Biochemist: Which surface of Stage II sporulation protein AA, the anti-sigma F factor antagonist from Clostridiaceae, does this antibody Fv cover?

The target is: MNYIIQEKQLTFYLAQNPTATNVNTFLQYMYQVLDSKELINEVIIDFDEVQYVDSTGITFLIGLYRHLARGDRKMRITNAKKEIMDLFEIVNLTELFQVNK

The starting Fv is: VH: EVQLQESGPSLVKPSQTLSLTCSVTGDSVTSDKWSWIRKFPGNKLEYMGYILSSGRTYYHPSLKSRISITRDTSKNQYYLQLNSVTTEDTATYYCARGGLEYWGQGTSVTVSS VL: DIVLTQSPATLSVTPGDSVSLSCRASQSVIVLLHWYQQKSHESPRLLIKYEDILNSGIPSRFSGSGSGTDFTLSINSVETEDFGMYFCQQGSTFPKTFGGGTKLEIK

Structural biologist: A mostly helical patch, where hydrophobic Ile62, Ile90, Val91 and Leu93 mix with charged Arg66, Asp86, Glu89 and Glu95 and a loop residue, Asn92. Binder residues carry a VH or VL label and are numbered sequentially along each chain. All structures and binding changes here are computed, not measured. Each step edits the parent, the best design so far.

Biochemist: Does changing VH tyrosine 50 to asparagine, in CDR-H2, weaken binding?

Structural biologist: Yes, predicted binding falls sharply. The ring rests on target Ile90, whereas asparagine finds no lasting contact, probably leaving that hydrophobic side chain less covered.

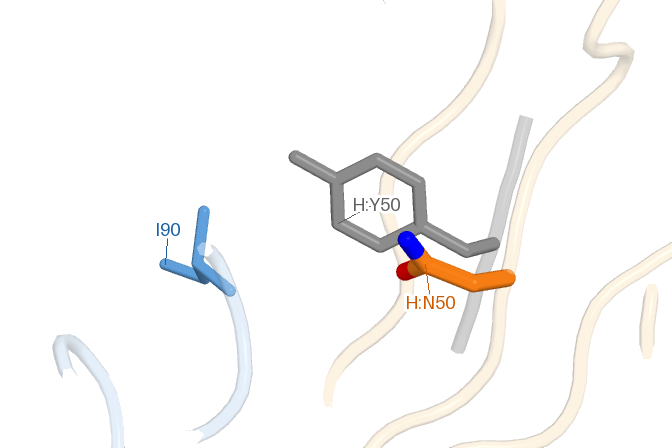
VH tyrosine 50 to asparagine beside target Ile90, with the old side chain gray, the new one orange and the target's residues blue. Each close-up shows one of several predicted models, with close polar atoms joined by dashes; the text counts only contacts that most of the models share.

Biochemist: Is the variant with VH aspartate 32 to tyrosine and VL lysine 49 to tyrosine a poorer binder than the parent?

Structural biologist: Yes, much poorer, as modelled. CDR-H1 sheds a negative charge near target Glu89, and the VL framework tyrosine settles against target Leu96. Both look helpful, but VL Tyr50 stops packing against target Asn92. These contacts hardly explain so large a loss.

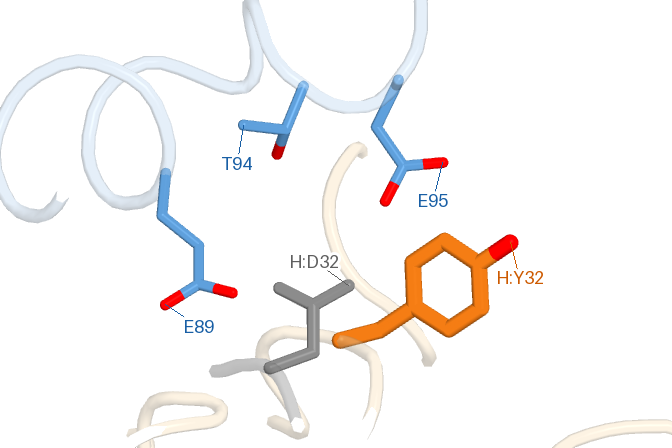
VH aspartate 32 to tyrosine, with target Glu89, Thr94 and Glu95.

Biochemist: How does VL valine 31 to phenylalanine, in CDR-L1, stack up against the parent?

Structural biologist: Behind it in predicted binding. The ring keeps target Ile62 and reaches Arg66, which gains a salt bridge with VL Glu51. However, VL Ile30 leaves target Ser55 and VL Tyr50 leaves target Ile62, suggesting that the bulk displaces neighbors.

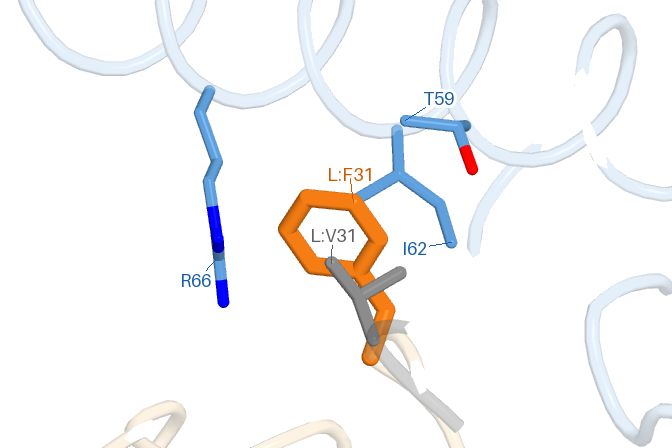
VL valine 31 to phenylalanine, with target Thr59, Ile62 and Arg66.

Biochemist: Do VH tyrosine 58 to arginine and VL tyrosine 50 to lysine impair binding?

Structural biologist: Yes, severely, in the prediction. In the parent, VH Tyr58 covers target Ile90, while VL Tyr50 in CDR-L2 nestles among target Ile62, Leu93 and Leu96 and hydrogen-bonds to the backbone of Val91 and Asn92. Charges probably suit these sites poorly, though the variant cannot be placed reliably.

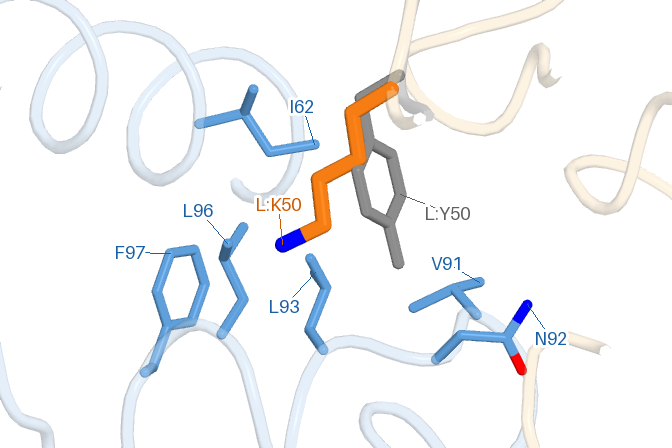
VL tyrosine 50 to lysine, overlaid on the parent's pose, with target Ile62, Leu93 and Leu96.

Biochemist: With VH leucine 52 to tyrosine and VH arginine 56 to asparagine, is the binder stronger or weaker?

Structural biologist: Far weaker, as computed. In CDR-H2, the leucine lies against target Asp86 and Ile90, and the arginine grazes Asp86. Crowding or lost charge attraction could matter, but the variant's placement is too uncertain to tell.

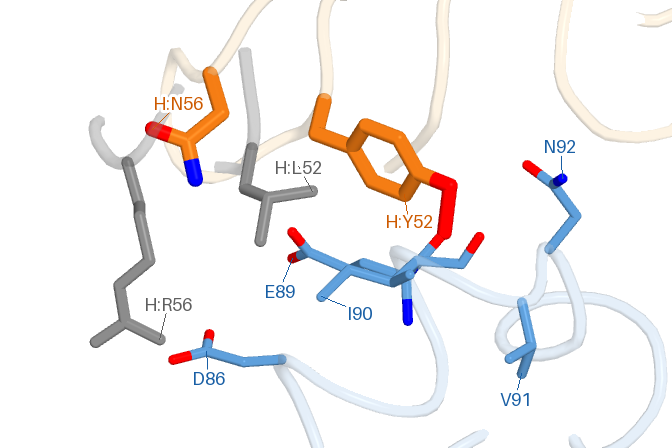
VH leucine 52 to tyrosine and arginine 56 to asparagine, with target Asp86, Glu89 and Ile90.

Biochemist: Do VH glycine 98 to tyrosine and VL aspartate 52 to tryptophan weaken binding?

Structural biologist: Yes, a large loss is predicted. The CDR-H3 glycine skims target Asn92, perhaps leaving little room for a ring, and tryptophan cannot replace the aspartate's salt bridge to target Arg66. No dependable binding geometry emerges.

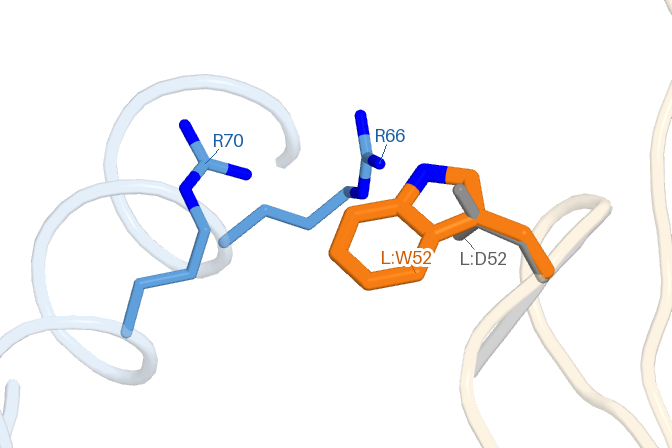
VL aspartate 52 to tryptophan, overlaid on the parent's pose, with target Arg66 and Arg70.

Biochemist: Does VL leucine 32 to lysine make a poorer binder?

Structural biologist: Yes, it is expected to be far poorer. This CDR-L1 leucine meets target Ile58 and Val91. The lysine's position is unresolved, but burying a charge against those hydrophobic residues would probably be costly.

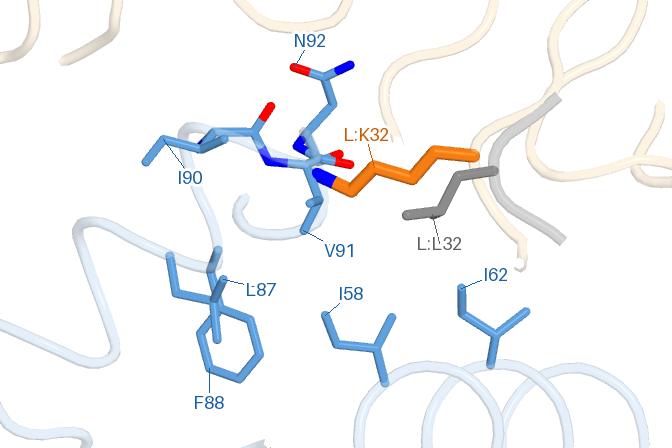
VL leucine 32 to lysine, overlaid on the parent's pose, with target Ile58, Ile62 and Val91.

Biochemist: How does VH aspartate 32 to histidine, with VL lysine 96 to phenylalanine, compare with the parent?

Structural biologist: Ahead in predicted binding, so it becomes the parent. Histidine removes a negative charge near target Glu89. In CDR-L3, phenylalanine trades a hydrogen bond to target Ile90's backbone for a light touch, and VH Lys33 loses its bond to target Glu89's backbone. Reduced repulsion may outweigh such losses, but neither edit is isolated.

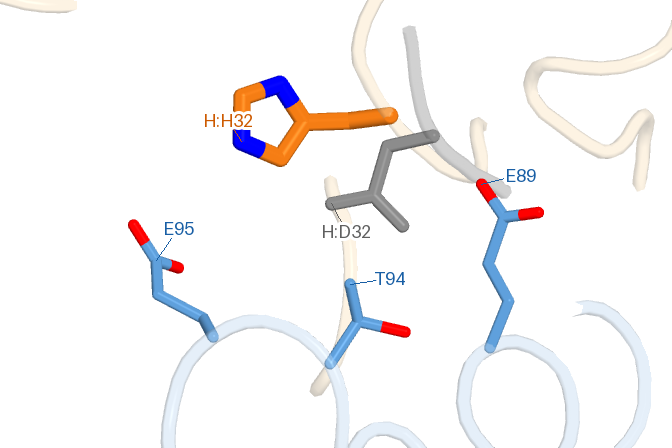
VH aspartate 32 to histidine, with target Glu89, Thr94 and Glu95.

Biochemist: Does VL glycine 91 to serine, in CDR-L3, impair binding?

Structural biologist: Yes, modelled binding is impaired. Glycine brushes target Val91, and serine brushes both Val91 and Asn92. That small difference doesn't explain the result.

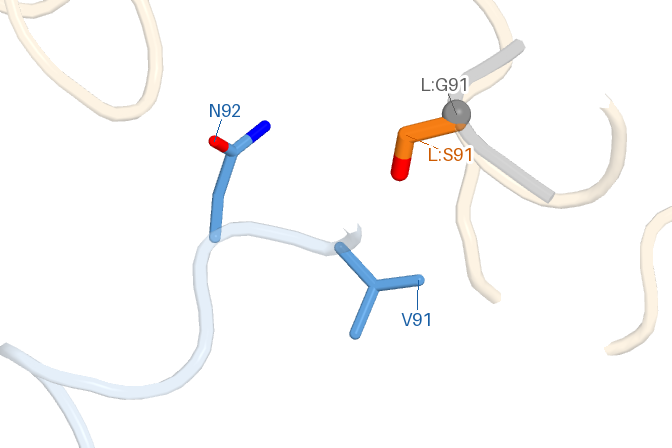
VL glycine 91 to serine, with target Val91 and Asn92.

Biochemist: Is binding stronger or weaker with VL tyrosine 50 to histidine and VL phenylalanine 96 to leucine?

Structural biologist: Neither; it is predicted to be about on par, and the parent stays. Histidine keeps target Leu93 and the bond to Asn92's backbone but gives up Ile62 and Leu96, while leucine loses touch with target Ile90. VL Ile53 picks up target Leu96, which may compensate for the smaller ring.

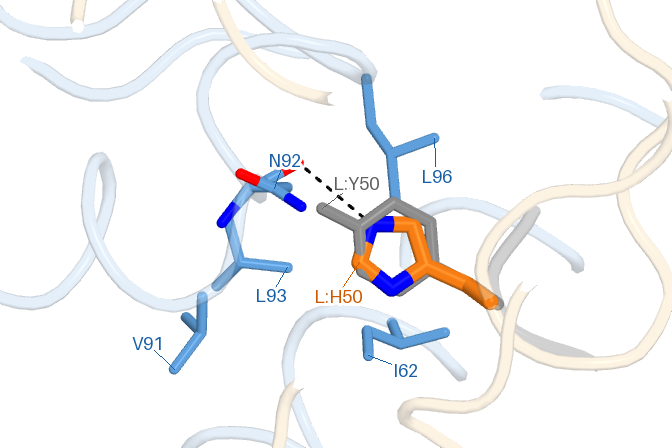
VL tyrosine 50 to histidine, with target Ile62, Asn92 and Leu93.

Biochemist: Do VL valine 31 to isoleucine and VL isoleucine 53 to aspartate weaken binding?

Structural biologist: Yes, according to the prediction. VL residue 31 still meets target Ile62, but the CDR-L2 aspartate abandons the packing against target Tyr65. VL Tyr50 also loses contacts, and VH Arg97 loses its salt bridge to target Glu95, so the disturbance appears to spread.

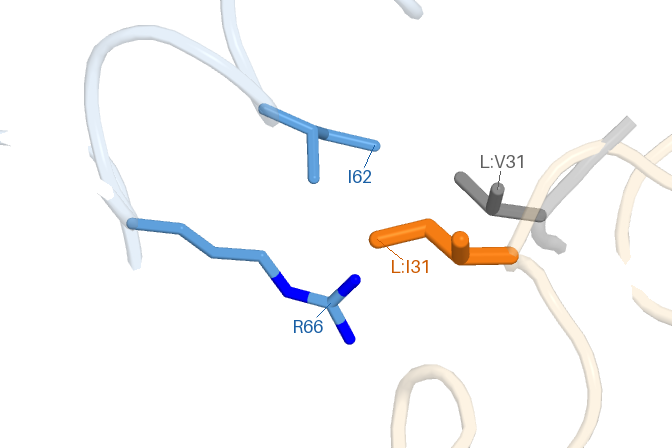
VL valine 31 to isoleucine, with target Ile62 and Arg66.

Biochemist: Where does VH tyrosine 50 to leucine, with VH tyrosine 58 to tryptophan, stand against the parent?

Structural biologist: Behind it in computed binding. Both tyrosines press on target Ile90; tryptophan maintains that contact, but leucine does not. As with asparagine earlier, VH position 50 seems to miss the ring's reach.

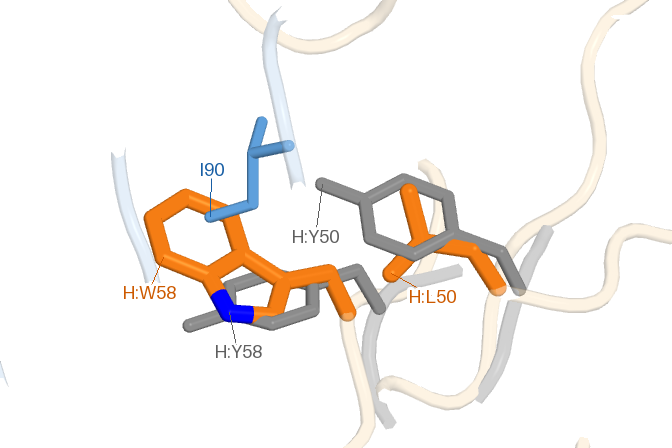
VH tyrosine 50 to leucine and tyrosine 58 to tryptophan, with target Ile90.

Biochemist: Does VL isoleucine 30 to alanine impair binding?

Structural biologist: No, it improves predicted binding and is carried forward. Isoleucine leans on target Ser55, whereas alanine only grazes Ser55 and Thr59, and VL Ile53 gains packing against target Arg66. A small side chain may let CDR-L1 sit more comfortably by this polar spot.

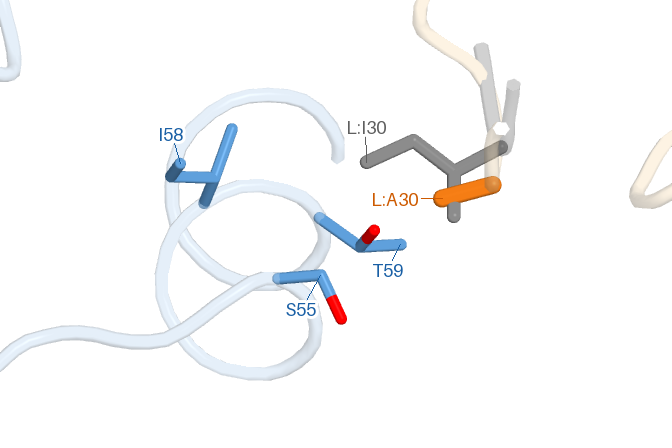
VL isoleucine 30 to alanine, with target Ser55, Ile58 and Thr59.

Biochemist: Do VL aspartate 52 to proline and VL isoleucine 53 to valine give a stronger or weaker binder?

Structural biologist: Much weaker, as modelled. Proline touches target Arg66 but cannot pair with its charge, and the shorter valine no longer reaches target Tyr65. Either loss could contribute.

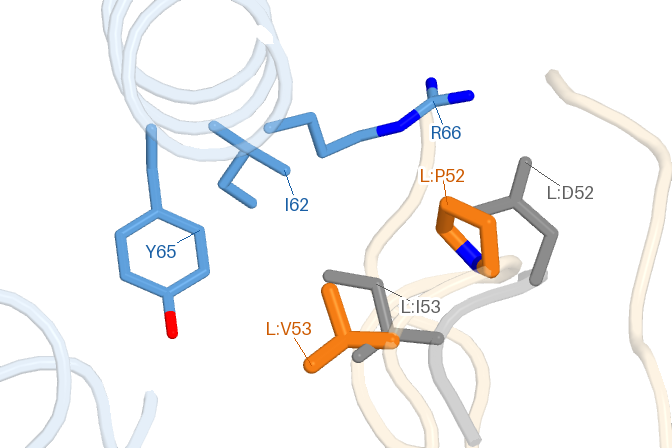
VL aspartate 52 to proline and isoleucine 53 to valine, with target Ile62, Tyr65 and Arg66.

Biochemist: Do VH histidine 32 to arginine and VL phenylalanine 96 to lysine weaken binding?

Structural biologist: No, predicted binding looks unaffected, and the parent stays. Arginine turns a hydrogen bond that histidine now makes with target Glu95 into a salt bridge, and lysine restores the bond to target Ile90's backbone. The cost of stripping water from these charges may cancel the gains.

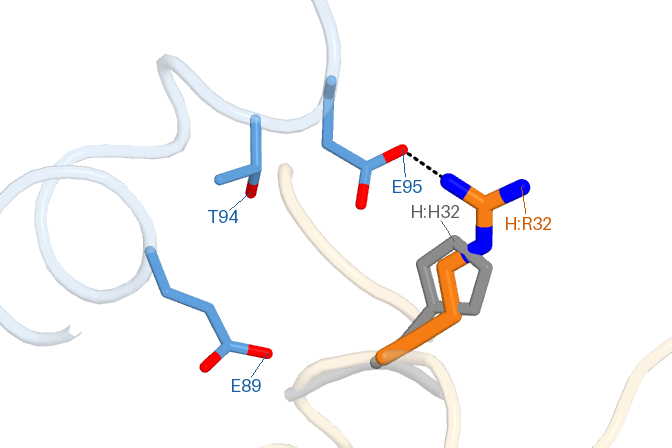
VH histidine 32 to arginine, with target Glu89, Thr94 and Glu95.

Biochemist: Is the variant with VH glutamate 101 to tyrosine and VL leucine 32 to alanine a poorer binder?

Structural biologist: Yes, far poorer in the prediction. The CDR-H3 tyrosine replaces a like charge near target Glu95 with packing, but VH His32 loses its bond to that glutamate. Alanine forfeits the leucine's light contacts with target Ile58, Ile62 and Val91. Added bulk, lost hydrophobic cover or both may be responsible.

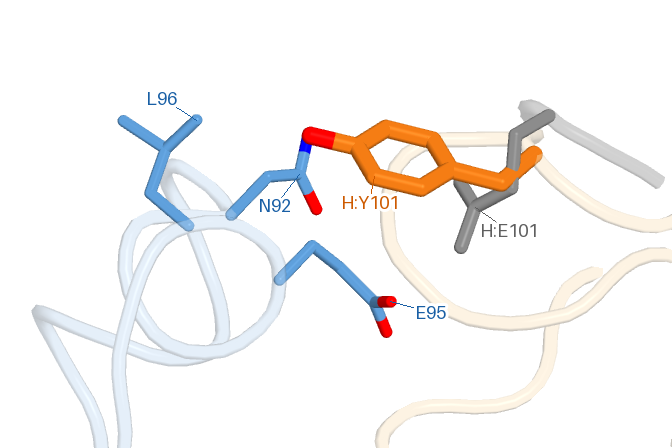
VH glutamate 101 to tyrosine, with target Asn92, Glu95 and Leu96.

Biochemist: How does VH serine 53 to tyrosine, with VL alanine 30 to tyrosine, stack up?

Structural biologist: Its expected binding is behind the parent's. The CDR-H2 tyrosine keeps a backbone hydrogen bond to target Glu89 but replaces serine's side-chain bond with packing. The VL tyrosine puts bulk back against target Ser55, plausibly undoing alanine's benefit.

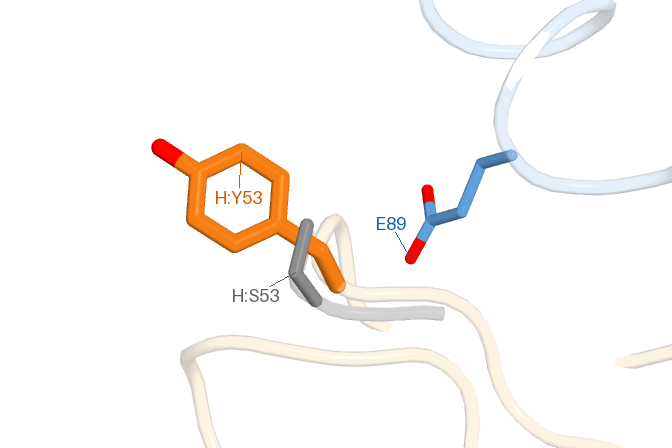
VH serine 53 to tyrosine, with target Glu89.

Biochemist: Do VH threonine 57 to leucine and VH glutamate 101 to alanine impair binding?

Structural biologist: No, this step improves predicted binding, and both edits stay. Neither new side chain holds a target contact, but alanine removes the negative charge near target Glu95. VH Gly98 gains a backbone hydrogen bond to target Asn92, and VH Leu100 packs against the same residue. Less repulsion without added bulk may let CDR-H3 settle closer, although the CDR-H2 leucine could also contribute.

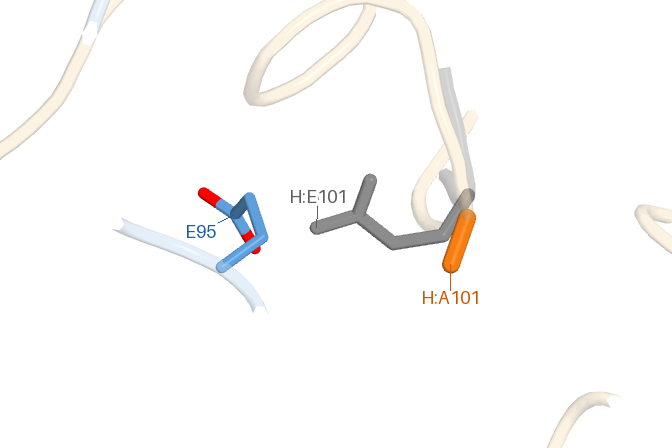
VH glutamate 101 to alanine, with target Glu95.

Biochemist: Which design is best overall?

Structural biologist: That one, with a confidently modelled interface and far better predicted binding than the start. It carries VH His32, Leu57 and Ala101, and VL Ala30 and Phe96.

Its sequence is: VH: EVQLQESGPSLVKPSQTLSLTCSVTGDSVTSHKWSWIRKFPGNKLEYMGYILSSGRLYYHPSLKSRISITRDTSKNQYYLQLNSVTTEDTATYYCARGGLAYWGQGTSVTVSS VL: DIVLTQSPATLSVTPGDSVSLSCRASQSVAVLLHWYQQKSHESPRLLIKYEDILNSGIPSRFSGSGSGTDFTLSINSVETEDFGMYFCQQGSTFPFTFGGGTKLEIK

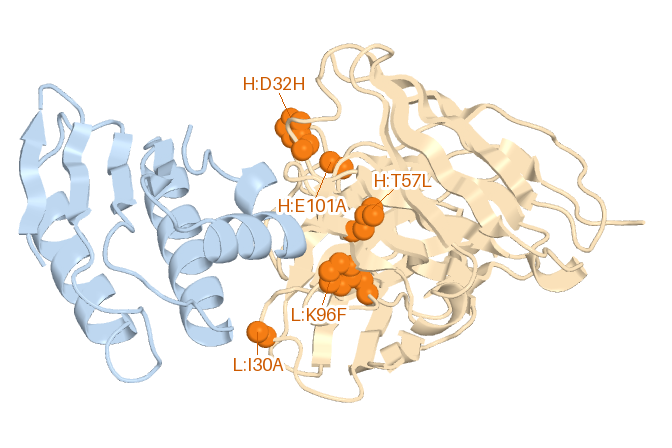
The final complex, with the target pale blue, the binder pale orange and side chains that differ from the start as orange spheres.

Biochemist: So what does this target want from a binder?

Structural biologist: The predictions favor hydrophobic cover for target Ile90, from rings at VH 50 and 58 and leucine at VH 52. At VL 50 they favor a hydrogen-bonding ring beside target Asn92 and Leu93, supported by aliphatic side chains at VL 31, 32 and 53. Polar partners complete the interface: VH Lys33 and Ser53 for target Glu89, VH Arg56 for target Asp86, VH Arg97 for target Glu95, and VL Asp52 for target Arg66.

They also favor small residues at VL 30, VL 91, VH 98 and VH 101. Avoid acids facing the target's glutamates, lysine at VL 32 or 50, and a bulky ring at VL 31. Many of these preferences come from paired edits, so the clearest are those tested alone, at VH 50 and VL 30, 31, 32 and 91.